The target is erythropoietin from a teleost fish, the hormone that stimulates red blood cell production. The site of interest spans several helices and adjoining loops, mixing hydrophobic side chains with charged ones.

Target sequence: MTGLLAFLLIVLEWTRPSLPSPLRPICDLRVLNHFIKEAQDAEAAMKTCREGCTLSESVVVPQTTVDFDVWEKKNASAKAEEVQSGLWLLQQAFNFLRTSVTNAALHSHIDNAVRNLLSVNAVLRSLNIQEFTPQANGAEIEGTWRASSAAELLQVYVNFLRGKARLLLLDAQACQQDVS

The starting design is a helical minibinder of 93 residues: GLKEVYEAAVAALEQIAQELADQGDIEAAEYAKETLDDVKFLYGQNQENETPSQAKILLKRFKKLNLRLLKFLRERGSSAASNVIRLIEVIDQ

Co-folded model of the target and the binder:
Amino acid sequence: MTGLLAFLLIVLEWTRPSLPSPLRPICDLRVLNHFIKEAQDAEAAMKTCREGCTLSESVVVPQTTVDFDVWEKKNASAKAEEVQSGLWLLQQAFNFLRTSVTNAALHSHIDNAVRNLLSVNAVLRSLNIQEFTPQANGAEIEGTWRASSAAELLQVYVNFLRGKARLLLLDAQACQQDVS
Amino acid sequence: GLKEVYEAAVAALEQIAQELADQGDIEAAEYAKETLDDVKFLYGQNQENETPSQAKILLKRFKKLNLRLLKFLRERGSSAASNVIRLIEVIDQ
Repeated sequence: MTGLLAFLLIVLEWTRPSLPSPLRPICDLRVLNHFIKEAQDAEAAMKTCREGCTLSESVVVPQTTVDFDVWEKKNASAKAEEVQSGLWLLQQAFNFLRTSVTNAALHSHIDNAVRNLLSVNAVLRSLNIQEFTPQANGAEIEGTWRASSAAELLQVYVNFLRGKARLLLLDAQACQQDVS
Repeated sequence: GLKEVYEAAVAALEQIAQELADQGDIEAAEYAKETLDDVKFLYGQNQENETPSQAKILLKRFKKLNLRLLKFLRERGSSAASNVIRLIEVIDQ
């Protein structure tokens, strides 16, 4: 009886359902680093653009600097909401930039930025970070300001990915559960 | 202090990444390089970094990054794991 029960427990352990995805959580930051590289390339292209790359109105962007004393006091939900609000703001800003820019050489950079912002949300979902969709109203998102040029918007985007987005991924609970 | 531990961590991770690349373990070398990039990023965010509270926060984050690298290297049986253990000991002092 004891041998049969131990055998069943071993089989149950081996057949334990994996997480919703058979792939590992995306705890290495190579995907994000690739997005940062593409964002830097886009920033460089915008800085050297001479025509057809004007932002016709200022756009709302998130704050990108990190105060570690403040950041460390936030719980996981608050950190996730701050990053996802920033991703949403940047998504709106790039969608608007896409309508303002007429230079075809820059359209691929803007389209990549939008696609990559969506992919960052997918990475967060793979880490079981609760999804947050802010109201379609910027008044709910504190600490915002307005970028007045396409190059400035791209600089904000680069800094946001390198800063708050990266920190959220580093702090993700799914990645910390396996550290001993 | 913090600066000395940071510089030691950067030097050790650069050496670890290079050694893994020389051994042909490109995936592990990339993981070590990403750990290095994360250490540099965290240190660079600390513009007002002279408080003991800030230093403790950063040292704990350095340790967590290197524990993730250590786990990855142990799982693949890499001899570089011992070098990461020594780095963690430096961070812990």

Every structure and effect on binding here is a computed estimate, presumably reasonable, and none is measured. Each mutation is made in the working design, meaning the best binder so far.

Suppose arginine 68 to lysine were present in the binder's third helix. Would it become a poorer binder of the target?

Prediction: Yes, a poorer one. Lysine keeps the positive charge but trades the broad guanidinium group for a small amine. Neither version can be placed reliably on the target, so contacts cannot explain the difference. The starting design stays.

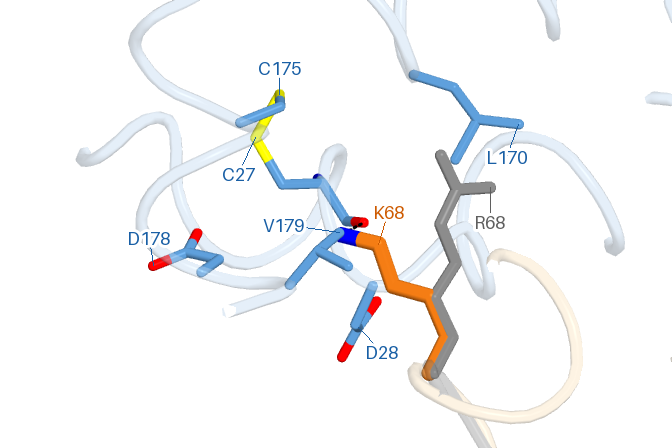
Arginine 68 to lysine, with the old binder laid onto the new pose, the old side chain gray, the new one orange, and target residues including Cys27, Asp28 and Leu170 blue. Dashes in these pictures mark polar contacts in a single prediction; the description keeps to bonds found in a majority of the models.

Is the glutamine 54 to glutamate variant better, worse, or the same as the working design?

Prediction: Worse. This mutation turns a neutral amide near the start of the third helix into an acid of similar size. The binding arrangement is uncertain before and after, leaving the cause open, and glutamate is not kept.

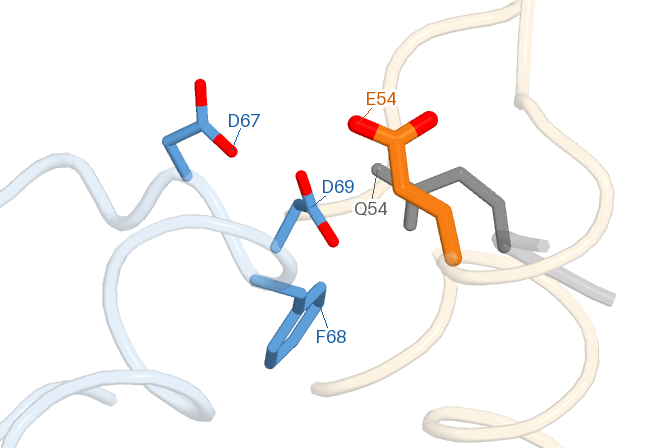
Glutamine 54 to glutamate, with target Asp67, Phe68 and Asp69.

Does lysine 71 to glutamate turn this into a better or a worse binder?

Prediction: A worse binder. The mutation reverses a charge late in the third helix. Again, neither version has a dependable placement from which to read a reason, and the starting design stands.

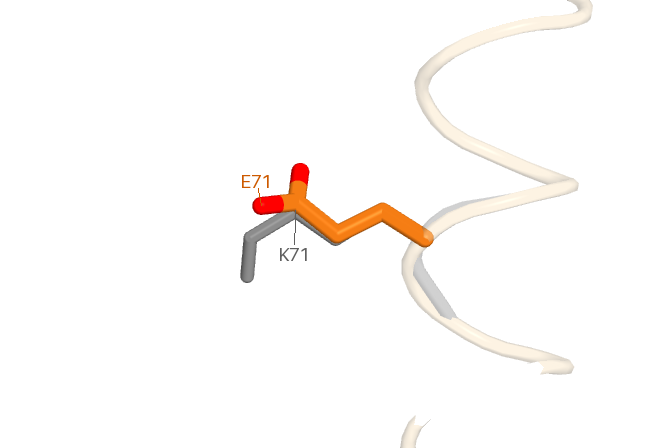
Lysine 71 to glutamate, with the old binder laid onto the new pose and no target residue close enough to draw.

Suppose arginine 68 to histidine were present. Would binding be poorer?

Prediction: No, better. The binder now settles into a defined position, with its His68 hydrogen bonding to the backbone of target Cys27. A compact polar ring may suit this spot better than the long, charged chains of arginine and lysine. His68 joins the working design.

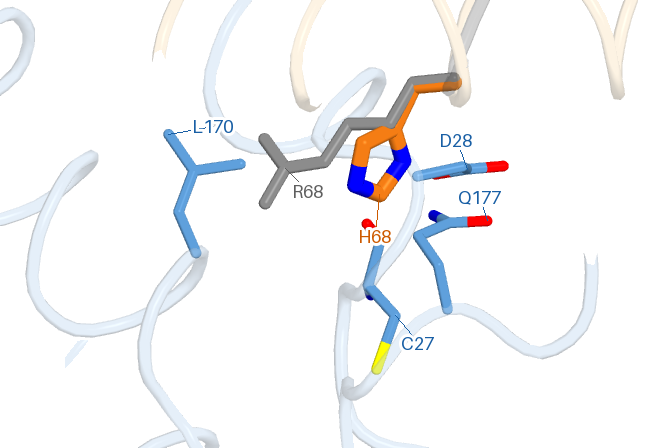
Arginine 68 to histidine, with the old binder laid onto the new pose, beside target Cys27, Asp28, Leu170 and Gln177.

Is the serine 53 to tyrosine variant better, worse, or the same for binding?

Prediction: About the same. At the start of the binder's third helix, Ser53 hydrogen bonds to target Asp69, whereas tyrosine rests against that residue. The new packing may roughly repay the lost bond. Serine stays.

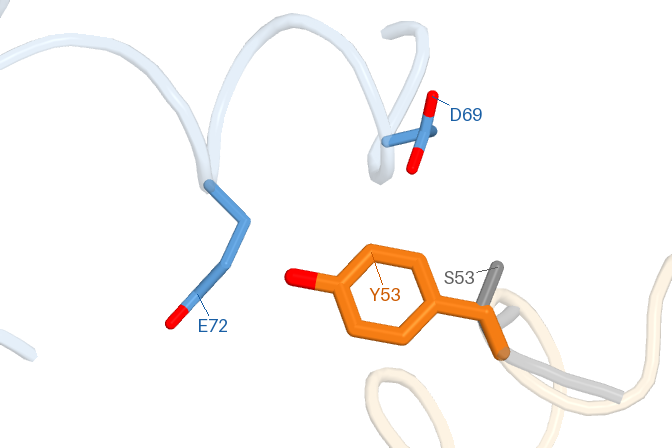
Serine 53 to tyrosine, with target Asp69 and Glu72.

Could you assess whether glutamine 54 to serine makes a better or a worse binder?

Prediction: A better binder. Gln54 lies against target Asp69. With serine there, the binder's backbone at position 54 hydrogen bonds to Asp69, as does Thr51 in the preceding loop. The smaller, uncharged side chain plausibly lets the carboxylate approach the start of the helix, a favorable place for negative charge. Ser54 is carried forward with His68.

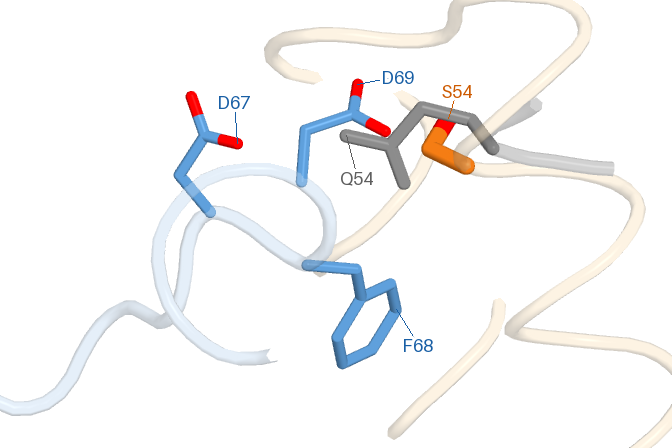
Glutamine 54 to serine, with target Asp67, Phe68 and Asp69.

Suppose glutamate 34 to lysine were present in the second helix. Would this become a poorer binder?

Prediction: Yes, a far poorer one. The binder's Glu34 touches and hydrogen bonds to target Asn33, while the lysine design no longer docks convincingly. Target Arg30 and Lys37 lie nearby, so repulsion between positive charges is a possible cause. Glutamate is retained.

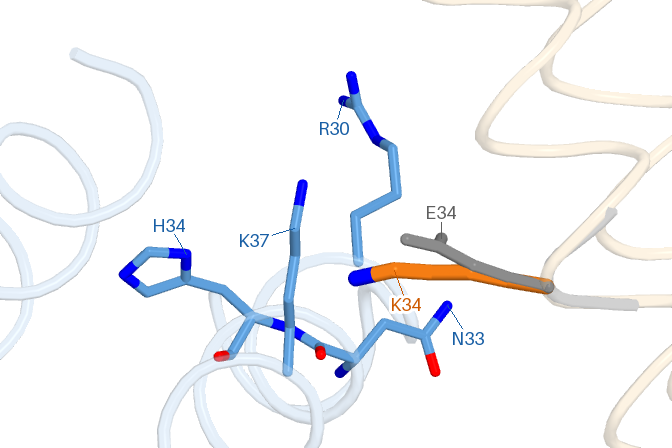
Glutamate 34 to lysine, with the variant laid onto the earlier pose, beside target Arg30, Asn33, His34 and Lys37.

Can you tell me whether the alanine 80 to leucine variant is better, worse, or the same as the working design?

Prediction: Much the same. This position is in the binder's fourth helix, and neither residue makes lasting contact with the target. The extra hydrophobic bulk apparently adds nothing to the interface, and alanine stays.

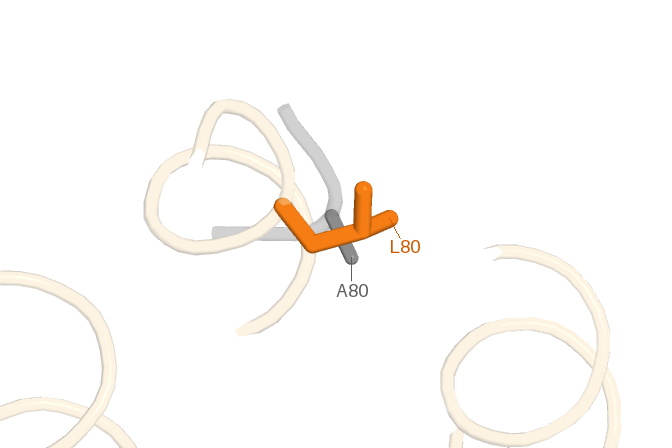
Alanine 80 to leucine, with no target residue close enough to draw.

Does arginine 61 to tyrosine, midway along the third helix, make a better or a worse binder?

Prediction: A far better binder. Arg61 forms salt bridges with target Glu72 and Asp171 and touches Leu167, but sits near the target's positive Lys79. Tyrosine nestles among target Phe68, Trp71, Leu167, Leu170 and Asp171, hydrogen bonding to Trp71 and Asp171. The binder's Lys60 now pairs with Glu72. The ring probably fills this largely hydrophobic pocket better and relieves the repulsion, while its hydroxyl satisfies the polar groups. Tyr61 joins the working design.

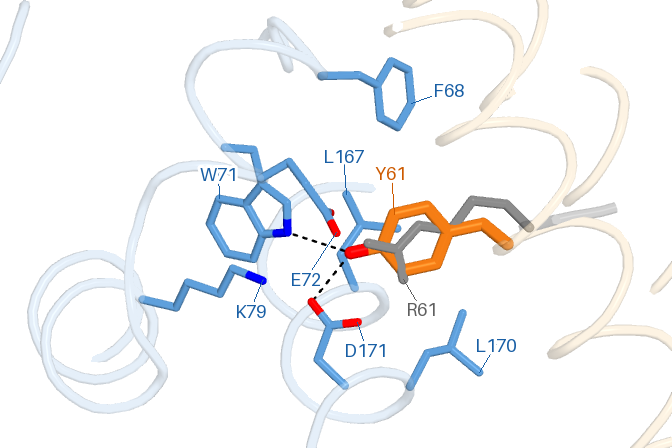
Arginine 61 to tyrosine, with target Phe68, Trp71, Glu72, Lys79, Leu167, Leu170 and Asp171.

Suppose lysine 71 to serine were present. Would binding suffer?

Prediction: No, it is about as good as before. The binder's Lys71 only grazes target Gln177, and serine brushes Gln177 and Leu23. Such faint contacts probably contribute little either way. Lysine stays.

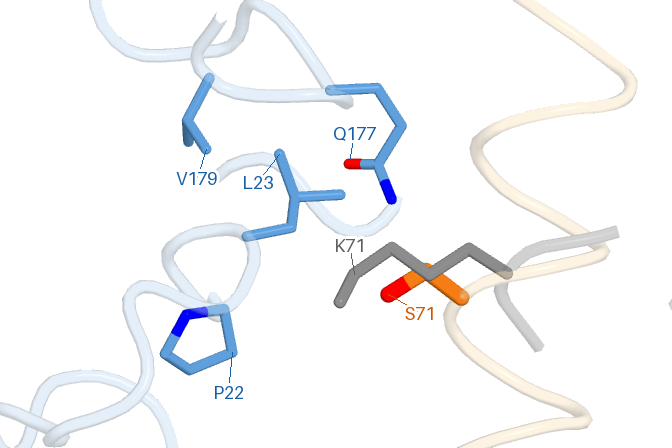
Lysine 71 to serine, with target Pro22, Leu23, Gln177 and Val179.

Is the lysine 60 to histidine variant better, worse, or the same as the working design?

Prediction: About the same. Lys60, in the binder's third helix, forms a salt bridge with target Glu72, while histidine finds no consistent partner. That suggests the bridge is dispensable, as ion pairs exposed to water often are. The mutation is not adopted.

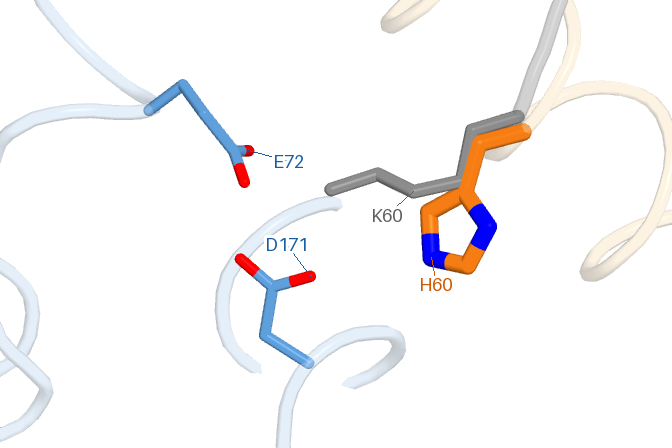
Lysine 60 to histidine, with target Glu72 and Asp171.

Could you assess whether phenylalanine 72 to glutamate gives a better or a worse binder?

Prediction: Neither; it stays comparable. Late in the binder's third helix, Phe72 leans on target Arg30. Glutamate forms a salt bridge with that arginine but lies near the target's negative Asp28, and the binder's Arg76 now comes close to Arg30. Attraction and repulsion may cancel. Phenylalanine remains.

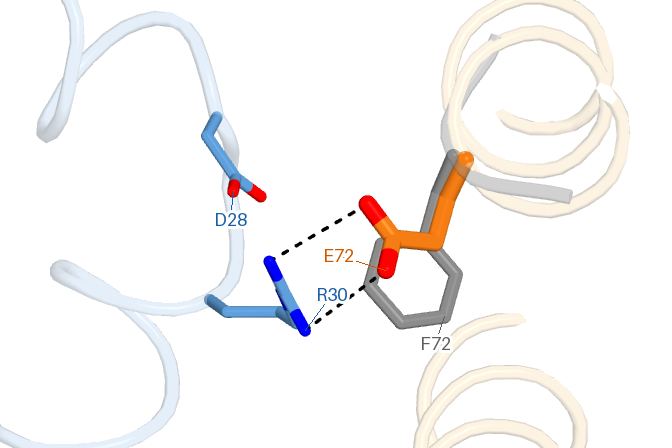
Phenylalanine 72 to glutamate, with target Asp28 and Arg30.

Suppose leucine 65 to proline were present in the third helix. Would this become a poorer binder?

Prediction: Yes, a much poorer one. Leu65 sits against target Leu170; proline loses that contact, and the binder shifts. Its Gln45 and Tyr61 leave target Phe68, and its Ser54 loses the bond to Asp69. New hydrogen bonds, from binder Asn46 to the backbone of target Val66 and Phe68 and from Tyr61 to target Glu72, do not compensate. Proline lacks the backbone hydrogen a helix needs and likely distorts this one. Leucine stays.

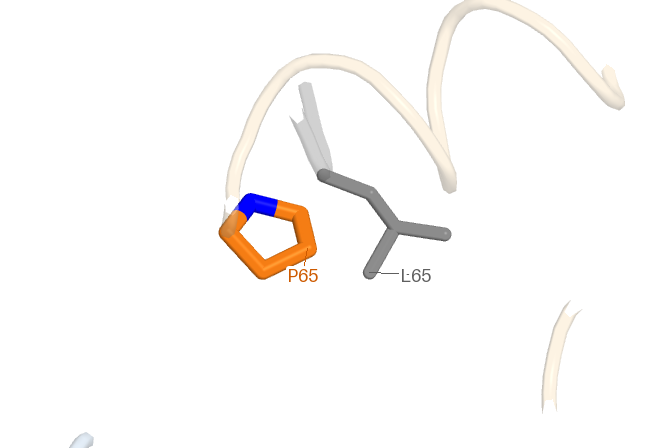
Leucine 65 to proline, with the old binder laid onto the new pose and no target residue close enough to draw.

Is the glutamate 34 to asparagine variant better, worse, or the same for binding?

Prediction: About the same. Asparagine still touches target Asn33 but gives up the hydrogen bond. Neither that bond nor the negative charge seems essential, so lysine's trouble here probably comes from its positive charge or length. The working design keeps Glu34.

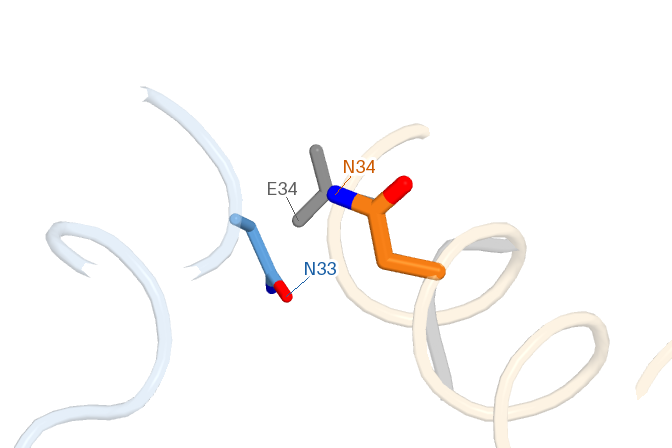
Glutamate 34 to asparagine, with target Asn33.

Does leucine 42 to tryptophan, in the second helix, turn this into a better or a worse binder?

Prediction: Neither; the two are comparable. Leu42 contacts target Phe68 and Leu167. Tryptophan keeps both, reaches Arg166 and Leu170, and hydrogen bonds to the backbone of Arg162. Binder Glu34 and Asp38 gain salt bridges to Arg162, and binder His68 meets target Val179. However, Glu34 loses its bond to target Asn33, and binder Gln45 and Leu65 part from Phe68 and Leu170, respectively. The gains and losses appear to balance, and leucine stays.

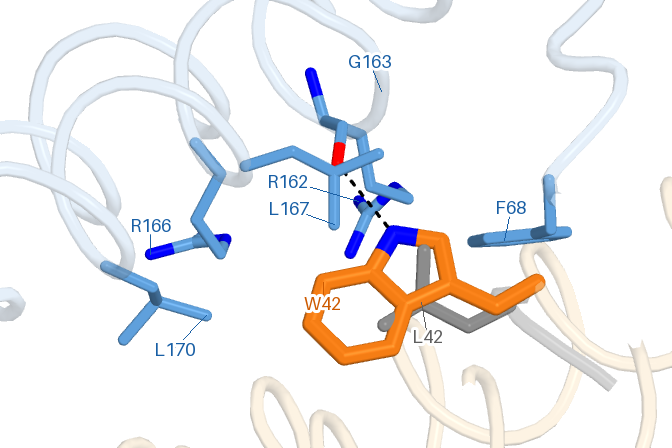
Leucine 42 to tryptophan, with target Phe68, Arg162, Gly163, Arg166, Leu167 and Leu170.

Which design comes out best overall?

It combines arginine 68 to histidine, glutamine 54 to serine and arginine 61 to tyrosine. It is predicted to bind far better than the start, with a confidently modelled interface.

Its sequence is: GLKEVYEAAVAALEQIAQELADQGDIEAAEYAKETLDDVKFLYGQNQENETPSSAKILLKYFKKLNLHLLKFLRERGSSAASNVIRLIEVIDQ

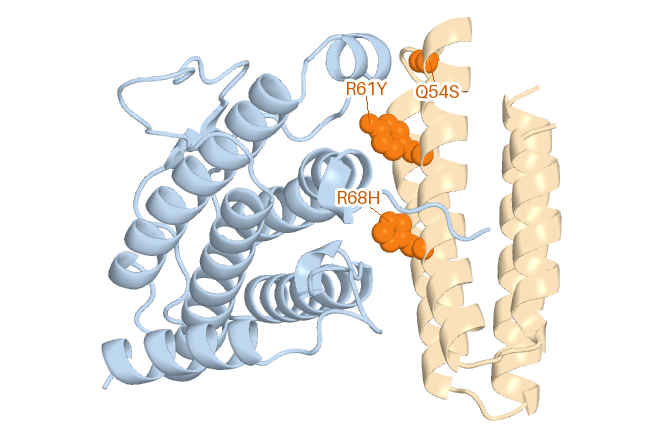
The final complex, with the target pale blue, the binder pale orange, and side chains that differ from the start as orange spheres.

What does this target want from a binder?

The predictions favor an interface carried by the binder's second and third helices. Position 61 does best with tyrosine, whose ring meets the hydrophobic patch around target Phe68, Leu167 and Leu170 while it hydrogen bonds to Trp71 and Asp171. The binder's nonpolar Leu42, Ile57, Leu58 and Leu65 cover more of that patch. At one end of the third helix, a small serine at 54 is favored, with Thr51 and Ser53 helping to hold target Asp69. Toward the other, histidine at 68 is preferred to arginine or lysine beside target Cys27. Binder Glu27, Asp38 and Lys64 pair with target Arg30, Arg166 and Asp171, respectively, though their importance is untested.

The predictions argue against proline at 65, lysine at 34 and, with less structural support, glutamate at 54 or 71. Added bulk at 42, 53 or 80 brings no expected gain, nor does a new salt bridge at 72, so an extra contact is best weighed against whatever it displaces.